Researcher: The target is a bacterial acylphosphatase: MKKHFKIKITGRVQGVWYRGSMQKKARQLGLSGFVRNETDGSVYAEAEGEEGKIKELVEWCRHGPELAKVEKVEVQEGAICEYMSFDILR

The starting antibody Fv, numbered sequentially along each chain, is: VH: QVQLQESGAELMKPGASVKLSCKTSGYTLKDYPMEWLKQRPGHGLEWVGEIFLKYNIIKYNEKFKGRATFTADTSSNMAYMQLSSLTTEDSAIYYCARTERGIFQAIDYWGQGTSVTVSS VL: DIVMTQSPSSLSVSAGEKVTLSCKSSQSISENPEDLNYLAWYQQKPGQAPKLLIYGADIRQSGVPDRFTGSGSGTDFTLTISSVQAEDLAVYYCQNEYSGPVTFGAGTKLELK

The two are predicted to dock like this:
């Protein structure tokens, strides 16, 4: 069953290629959605697809790429939007 | 070839609303973010906001939130910006522009601009 | 918001001279270790819309002459015009590509003597 999750990642997560690394991981998992930098220094994403694969993505988010220092990952279920790809946004 | 064609000049009174249009061609409107920008002499370029239909994203610069409204009609390749409660400070050239989908997200194509003049 | 500061505000040069325009951001707009720099340069000639010149700090947009060179990283960026021509008379804007809101510098006006 397809699920949609909103994900907020807080910490030292911008400027460390978090968005590009997350795009790679999400595509590897067959997920769609997007990831962007937020003005408060966080990274925000939406992921859509098989729930088990979204959980794998969220577990990856707790560590992120090598240079990241993740302090918190917050998740919230959302409505299905039928996204077709996983993109980096601004 | 990508083109954005904007509507013609507008002469408005304070307190009125204006609706500017942007006709796109050469690409699929919903697949790219569209920026709206304001330019007054001496104030440079100011971002009004963005609409990105693919992800159902609409963002407004806080300066314009509550007064600016973005809409689009993908069947006609038209995007619109409505700006309400006009003041003389809203006299400017307004651009619609496309943001490219690469990593850098540069604004790669611009409309020719629409002049809006608000005077008593 | 990321504040973009351009200098000088204007300059007047002779045709054929080399010019360098500065753009500084209020915070780093770079990505490490990938060495990505999220800055665009636009040229706006009188009576025209802005035109994209440079993106990613140093990548020329298609059709932009080789005399335009972007460089910089972190918070400090430059646009260099190696030999100014009459057609380069314009205002040049830098823009933050790193995060929204979209912010621009105030512009540098280039004039010929």
């Amino acid at each position: 069953m397809k699920k949609h999750f909103k994900i907020k990642i807080t910490g030292r997560v911008q400027g460390v290629w978090y968005r590009g690394s997350m795009q790679k991981k999400a595509r590897q998992l067959g997920l769609s959605g997007f990831v962007r930098n937020e003005t408060d220094g966080s990274v925000y994403a939406e992921a859509e697809g098989e729930e088990g694969k979204i959980k794998e993505l969220v577990e990856w988010c707790r560590h992120g790429p090598e240079l990241a220092k993740v302090e918190k990952v917050e998740v919230q279920e959302g409505a299905i939007c039928e996204y077709m790809s996983f993109d980096i946004l601004r | 070839q990508v083109q954005l064609q904007e509507s013609g000049a507008e002469l408005m009174k304070p307190g009125a609303s204006v609706k500017l249009s942007c006709k796109t061609s050469g690409y699929t409107l919903k697949d790219y973010p569209m920026e709206w920008l304001k330019q007054r002499p001496g104030h440079g370029l100011e971002w009004v906001g963005e609409i990105f239909l693919k992800y159902n994203i609409i963002k407004y610069n806080e300066k314009f939130k509550g007064r600016a409204t973005f809409t689009a009609d993908t069947s006609s390749n038209m995007a619109y910006m409505q700006l309400s409660s006009l003041t003389t400070e809203d006299s400017a050239i307004y651009y619609c522009a496309r943001t490219e989908r690469g990593i850098f997200q540069a604004i790669d194509y611009w409309g020719q601009g629409t002049s809006v003049t608000v005077s008593s | 918001d990321i504040v973009m500061t351009q200098s000088p505000s204007s300059l007047s040069v002779s045709a054929g001279e080399k010019v360098t325009l500065s753009c500084k951001s209020s915070q780093s707009i770079s990505e490490n270790p990938e060495d990505l720099n999220y800055l665009a340069w636009y040229q706006q000639k009188p009576g025209q819309a802005p035109k994209l010149l440079i993106y990613g700090a140093d990548i020329r947009q298609s059709g932009v002459p080789d005399r335009f060179t972007g460089s910089g990283s972190g918070t400090d960026f430059t646009l260099t015009i190696s030999s100014v021509q009459a057609e380069d008379l314009a205002v040049y804007y830098c823009q933050n590509e790193y995060s929204g809101p979209v912010t621009f510098g105030a512009g540098t006006k280039l004039e010929l003597k």

Modeller: All structures and binding effects here are computed predictions, which experiments would have to confirm.

Researcher: What does L:Leu36Phe/L:Glu97Leu/L:Gly100Ser do?

Modeller: It underperforms in silico. In CDR-L1, L:Phe36 rests against the target's Trp17 as leucine does, and both CDR-L3 positions still only graze the target's Arg90. However, H:Ile103 loses its packing with Trp17, and H:Gln105 with Arg90, which may explain the decline.

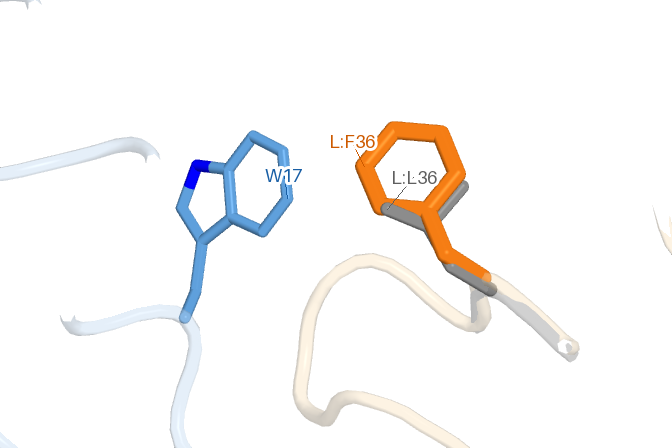
L:Leu36Phe beside Trp17, with the old side chain gray, the new one orange and target residues blue. These views use one predicted model apiece and draw its polar contacts as dashes; a bond that most other predictions lack is treated as absent in the text.

Researcher: And H:Tyr55Gln/H:Thr99Asp/L:Gln95Arg?

Modeller: This is predicted to be severely damaging, and no reliable binding arrangement emerges. In the parent, our best design so far, H:Tyr55 of CDR-H2 lies against the target's Gly33, Phe34, Tyr83, Asp87 and Leu89, hydrogen-bonding to Gly33 and Asp87. Glutamine probably cannot replace that broad ring. But H:Thr99 in CDR-H3 hydrogen-bonds to Arg90, and L:Gln95 in CDR-L3 lies near it, so any of the three could matter.

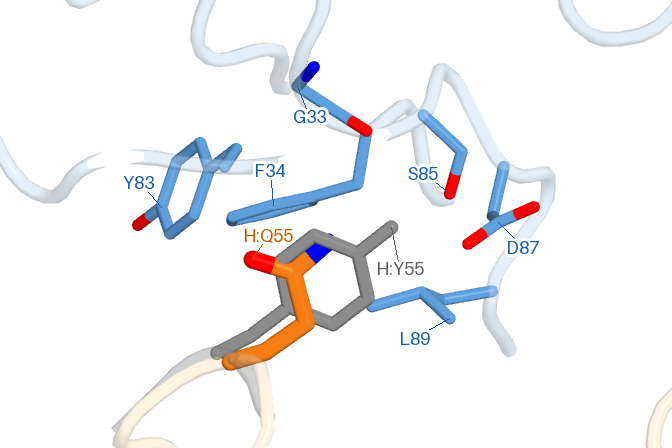
H:Tyr55Gln overlaid on the parent's pose, among Gly33, Phe34, Tyr83, Asp87 and Leu89.

Researcher: What about L:Asn32Arg in CDR-L1?

Modeller: It is predicted to be tolerated, without gain, so the parent stays. The hydrogen bond to the target's Gly15 joins two backbones and survives the swap. The arginine brings only a positive charge close to the target's own Arg12.

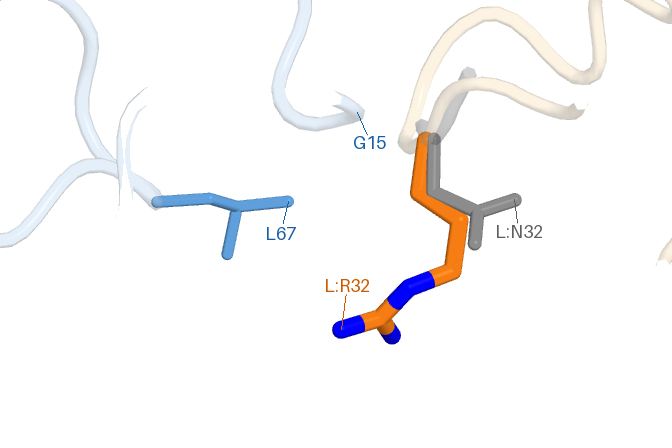
L:Asn32Arg near Gly15 and Leu67.

Researcher: How does H:Thr99Arg fare alone?

Modeller: It is less likely to bind, by the model. Threonine's hydrogen bond to Arg90 becomes a packing contact. Arg90 gains hydrogen bonds to the CDR-L3 backbone but loses its salt bridge with H:Glu35 and its packing with H:Gln105, while H:Ile103 leaves Trp17. A second bulky cation seems to displace the target's arginine.

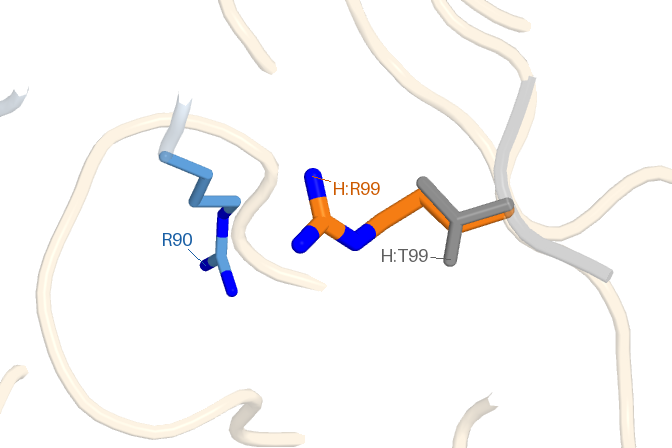
H:Thr99Arg next to Arg90.

Researcher: What happens with H:Lys54Leu/H:Gln105Asn?

Modeller: The modelled interface improves, and this becomes the parent. In CDR-H2, leucine gives up lysine's hydrogen bond to the target's Ser85 and salt bridge with Asp87, but H:Tyr55 and H:Arg101 now bond to Ser85. In CDR-H3, the shorter H:Asn105 keeps the bonds to the backbones of Ile88 and Arg90 and adds one to Arg90 from its own backbone. It and H:Tyr55 stop packing against Leu89. The new hydrogen bonds may outweigh the losses, though neither mutation can be credited alone.

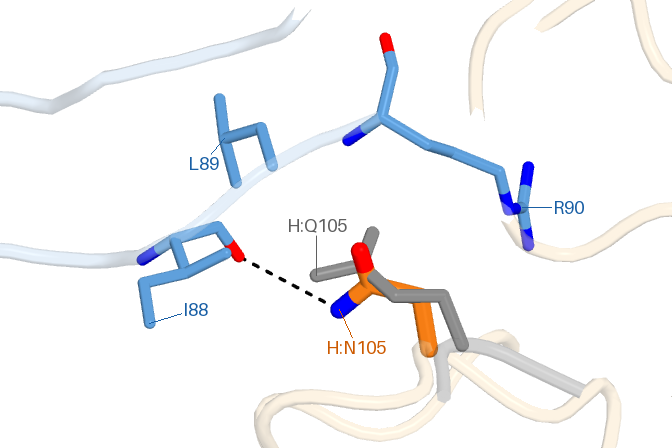
H:Gln105Asn alongside Ile88, Leu89 and Arg90.

Researcher: From there, H:Leu54Val/H:Ile103Tyr/L:Glu97Leu?

Modeller: That is expected to hurt badly. H:Tyr103 in CDR-H3 keeps Trp17 and also reaches Ile88, H:Val54 only skims Tyr83, and L:Leu97 remains marginal to Arg90. H:Tyr55 loses a bond to Ser85, but these small shifts hardly explain so large a drop.

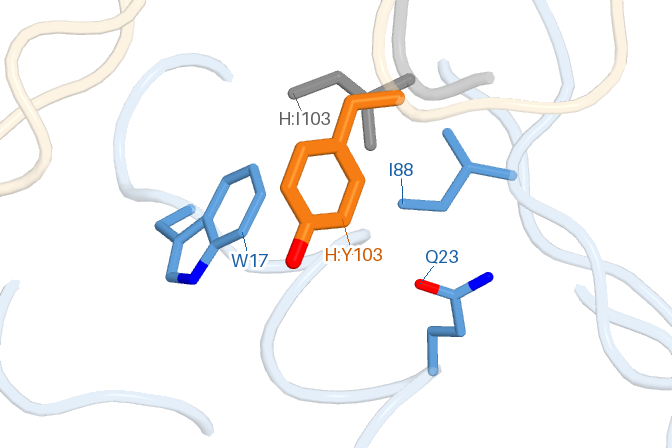
H:Ile103Tyr with Trp17, Gln23 and Ile88.

Researcher: And H:Leu54Lys/H:Tyr55Phe/L:Tyr98Phe?

Modeller: It performs much like the parent in silico and is not kept. The returning lysine does not recover its salt bridge. H:Phe55 loses tyrosine's hydrogen bonds but keeps the packing and bonds to Tyr83 through its backbone. In CDR-L3, L:Phe98 trades a hydrogen bond to Gly15 for packing against Gln14 and Gly15. The rings appear to matter more than their hydroxyls.

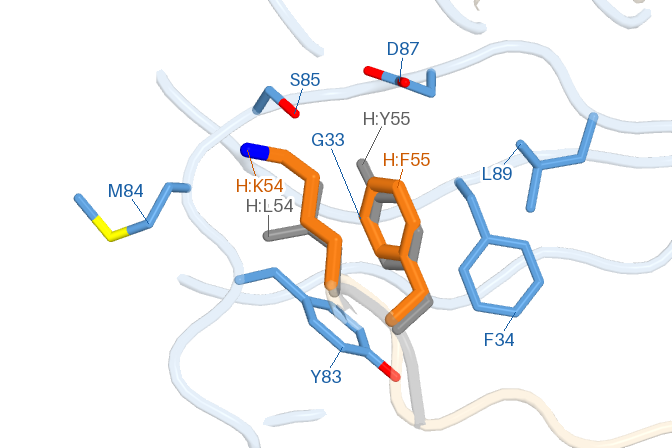
H:Tyr55Phe and H:Leu54Lys near Phe34, Tyr83, Ser85 and Asp87.

Researcher: What of H:Glu35Asp/H:Gly102Phe?

Modeller: The modelled interface deteriorates sharply, for reasons the contacts do not reveal. In CDR-H1, H:Asp35 retains the salt bridge with Arg90, and H:Phe102, like glycine, scarcely meets Ile88. The shorter acid may be strained, or CDR-H3 may need glycine's flexibility.

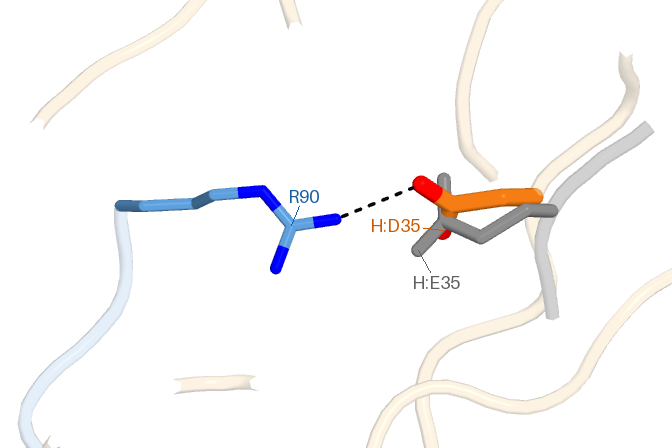
H:Glu35Asp facing Arg90.

Researcher: How about H:Leu54Tyr/H:Arg101Trp?

Modeller: The pair is predicted to be very damaging. H:Tyr54 gains packing with Tyr83 and a bond to the Met84 backbone, but tryptophan in CDR-H3 merely leans on Asp87, without arginine's salt bridge or its bond to Ser85. H:Tyr55 also loses its bonds to Ser85, and H:Asn105 its bond to Ile88. Added aromatic surface seems a poor substitute for this polar network.

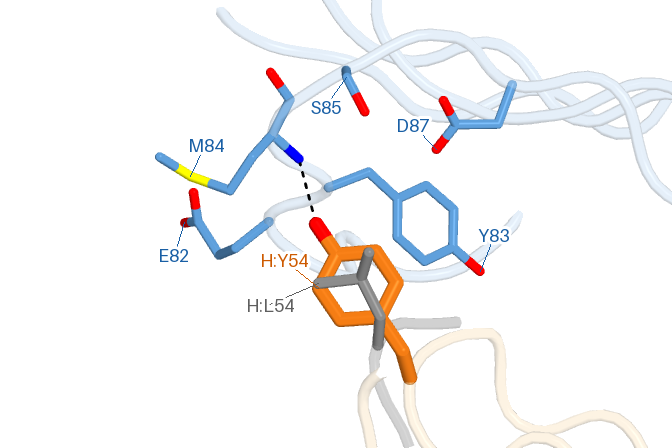
H:Leu54Tyr near Tyr83, Met84, Ser85 and Asp87.

Researcher: What comes of L:Glu34Asn/L:Ser99Thr?

Modeller: It is predicted to be neutral, leaving the parent in place. L:Asn34 in CDR-L1 packs against Trp17 like glutamate, suggesting the charge is dispensable. L:Thr99 in CDR-L3 stays as loosely placed near Asn37 and Arg90 as serine, while L:Tyr98 loses its backbone bond to Asn37.

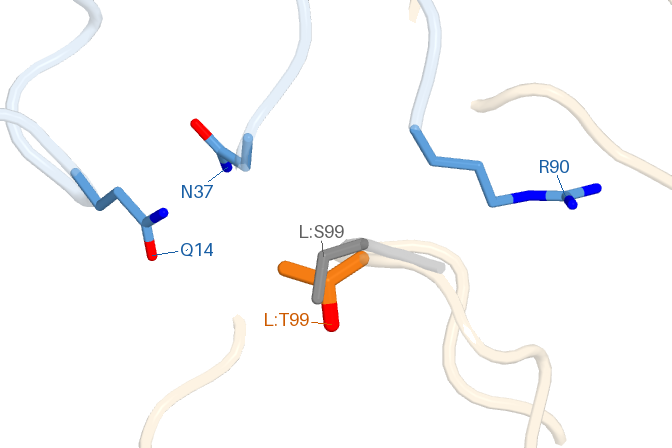
L:Ser99Thr near Gln14, Asn37 and Arg90.

Researcher: And L:Pro33Met/L:Tyr38Leu/L:Val102Ser?

Modeller: This underperforms the parent in silico. In CDR-L1, methionine preserves proline's contact with Leu67, while L:Leu38 loses tyrosine's faint touch on Trp17. In CDR-L3, serine gives up valine's packing against Arg90, and L:Tyr98 loses its bond to Asn37. Looser support around Arg90 is one plausible cause.

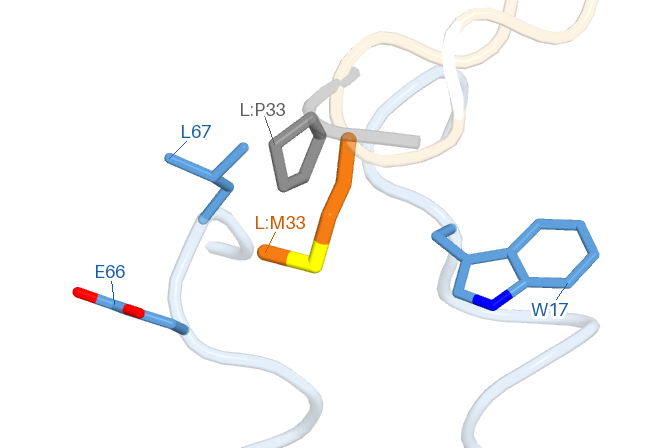
L:Pro33Met with Trp17, Glu66 and Leu67.

Researcher: What does L:Tyr98Arg/L:Ser99Asn give?

Modeller: A design far less likely to bind, by the model. L:Asn99 packs against Asn37, but L:Arg98 forfeits tyrosine's bonds to Gly15 and Asn37, and H:Asn105 loses its bonds to the Ile88 and Arg90 backbones. A flexible cation near the target's Arg19 and Arg90 probably fits poorly where a ring sits well.

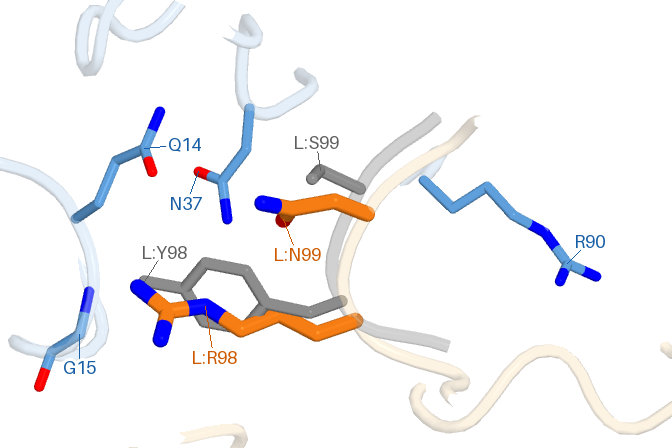
L:Tyr98Arg and L:Ser99Asn among Gln14, Gly15, Asn37 and Arg90.

Researcher: What about L:Pro101Thr?

Modeller: It is expected to hurt. Either residue only brushes the target's Thr39, yet H:Asn105 loses its bond to Ile88. The effect is probably indirect, with proline's rigidity holding CDR-L3 in shape.

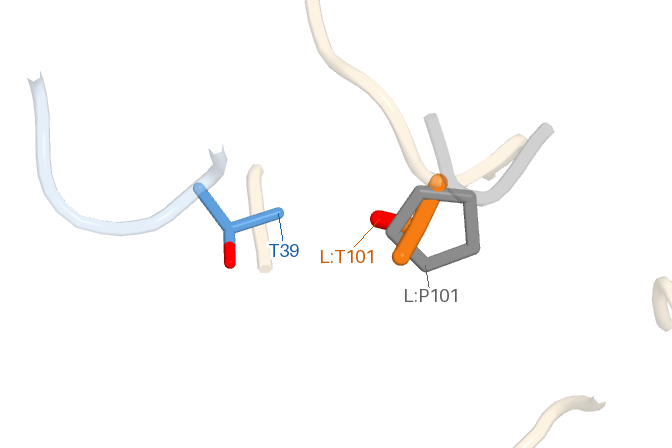
L:Pro101Thr beside Thr39.

Researcher: And H:Thr99Arg/H:Ile107Phe/L:Gly100Gln?

Modeller: It underperforms drastically in silico, with no dependable pose to inspect. All three positions, in CDR-H3 and CDR-L3, border Arg90 in the parent, and all grow larger. H:Thr99Arg is already unfavorable alone, and the others may add crowding.

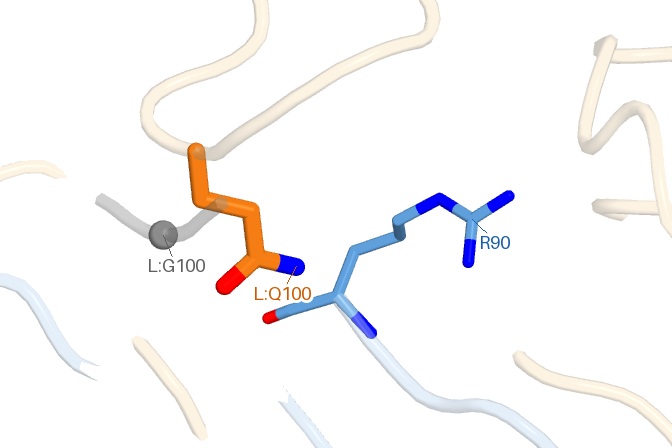
L:Gly100Gln near Arg90.

Researcher: How does L:Glu31Asp do?

Modeller: It is predicted to be advantageous and is carried forward. This CDR-L1 acid keeps its packing on Gly15 and Trp17 and its hydrogen bonds to the backbones of Gly15, Val16 and Trp17. Aspartate also forms a salt bridge with Arg19, which glutamate makes in the starting design but not in the current parent. The shorter side chain seems to place its carboxylate better between loop and arginine.

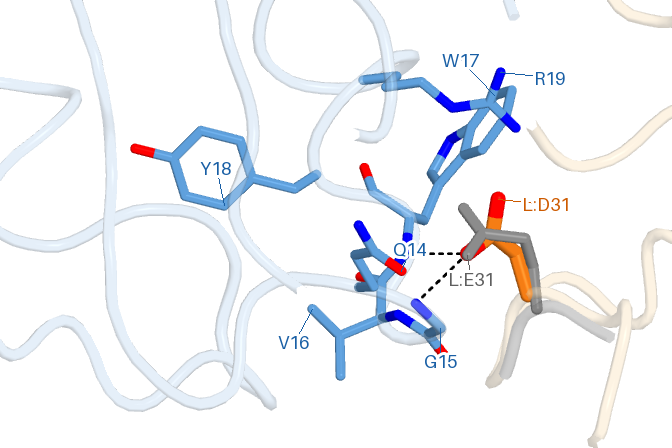
L:Glu31Asp against Gly15, Val16, Trp17 and Arg19.

Researcher: On that parent, H:Ala106Glu/L:Ser99Leu/L:Gly100Leu?

Modeller: These are expected to help, and all three are kept. In CDR-L3, L:Leu99 extends serine's contact with Asn37 to Glu38, and L:Leu100 packs against Arg90, which glycine only approaches. Position 106 in CDR-H3 makes no lasting target contact either way. L:Asp31 loses its bonds to Val16 and Trp17, and H:Lys59 one to the Arg90 backbone. Leucines covering the nonpolar parts of polar side chains may compensate, though this step isolates no single mutation.

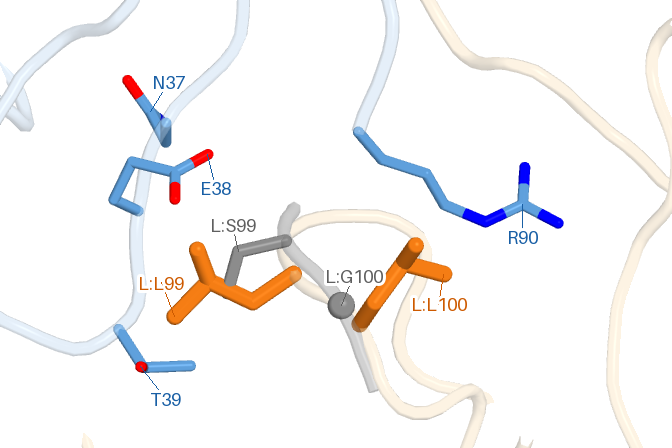
L:Ser99Leu and L:Gly100Leu with Asn37, Glu38, Thr39 and Arg90.

Researcher: And H:Thr28Ile/H:Thr99Gly/L:Asn32Leu?

Modeller: The modelled interface deteriorates, so the parent stands. Position 28 in CDR-H1 stays clear of the target, and L:Leu32 keeps the backbone bond to Gly15. Glycine removes threonine's hydrogen bond to Arg90, which also loses its salt bridge with H:Glu50 and its packing with H:Asn105. That makes H:Thr99Gly the likeliest cause.

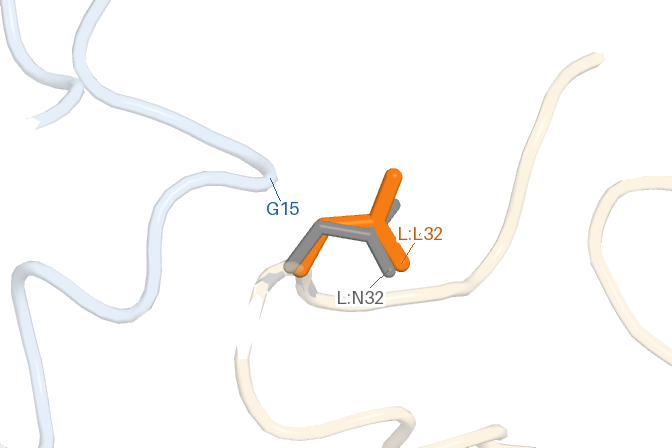
L:Asn32Leu beside Gly15.

Researcher: Which design is best overall?

Modeller: The one carrying H:Lys54Leu/H:Gln105Asn/H:Ala106Glu and L:Glu31Asp/L:Ser99Leu/L:Gly100Leu. It far outperforms the start in silico, with a confidently modelled interface: VH: QVQLQESGAELMKPGASVKLSCKTSGYTLKDYPMEWLKQRPGHGLEWVGEIFLLYNIIKYNEKFKGRATFTADTSSNMAYMQLSSLTTEDSAIYYCARTERGIFNEIDYWGQGTSVTVSS VL: DIVMTQSPSSLSVSAGEKVTLSCKSSQSISDNPEDLNYLAWYQQKPGQAPKLLIYGADIRQSGVPDRFTGSGSGTDFTLTISSVQAEDLAVYYCQNEYLLPVTFGAGTKLELK

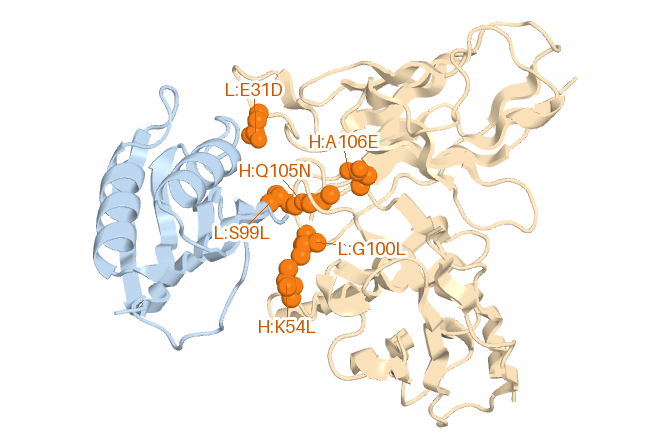
The whole final complex, with the target pale blue, the binder pale orange and side chains that differ from the start as orange spheres.

Researcher: What does this target want from a binder?

Modeller: The predictions favor enclosing the target's Arg90 with two acids, H:Glu35 and H:Glu50, the small polar H:Thr99 and H:Asn105, and nonpolar support from L:Leu100. Nearby, Ser85 and Asp87 suit the positive H:Arg101, while the patch around Phe34 and Tyr83 suits an aromatic ring at H:55.

At the loop from Gly15 to Trp17, they favor a short acid at L:31 that also reaches Arg19, a ring at L:98, and packing on Trp17 from H:Ile103 and L:Leu36. Leucine at L:99 fits against Asn37 and Glu38, while L:32 and L:34 appear more forgiving.

They argue against arginine at H:99 and against replacing L:Pro101 with threonine. Less certainly, since the evidence comes from combined mutations, they discourage any other departure from H:Thr99, removing the rings at H:55 or L:98, and trading the charge of H:Arg101 for bulk.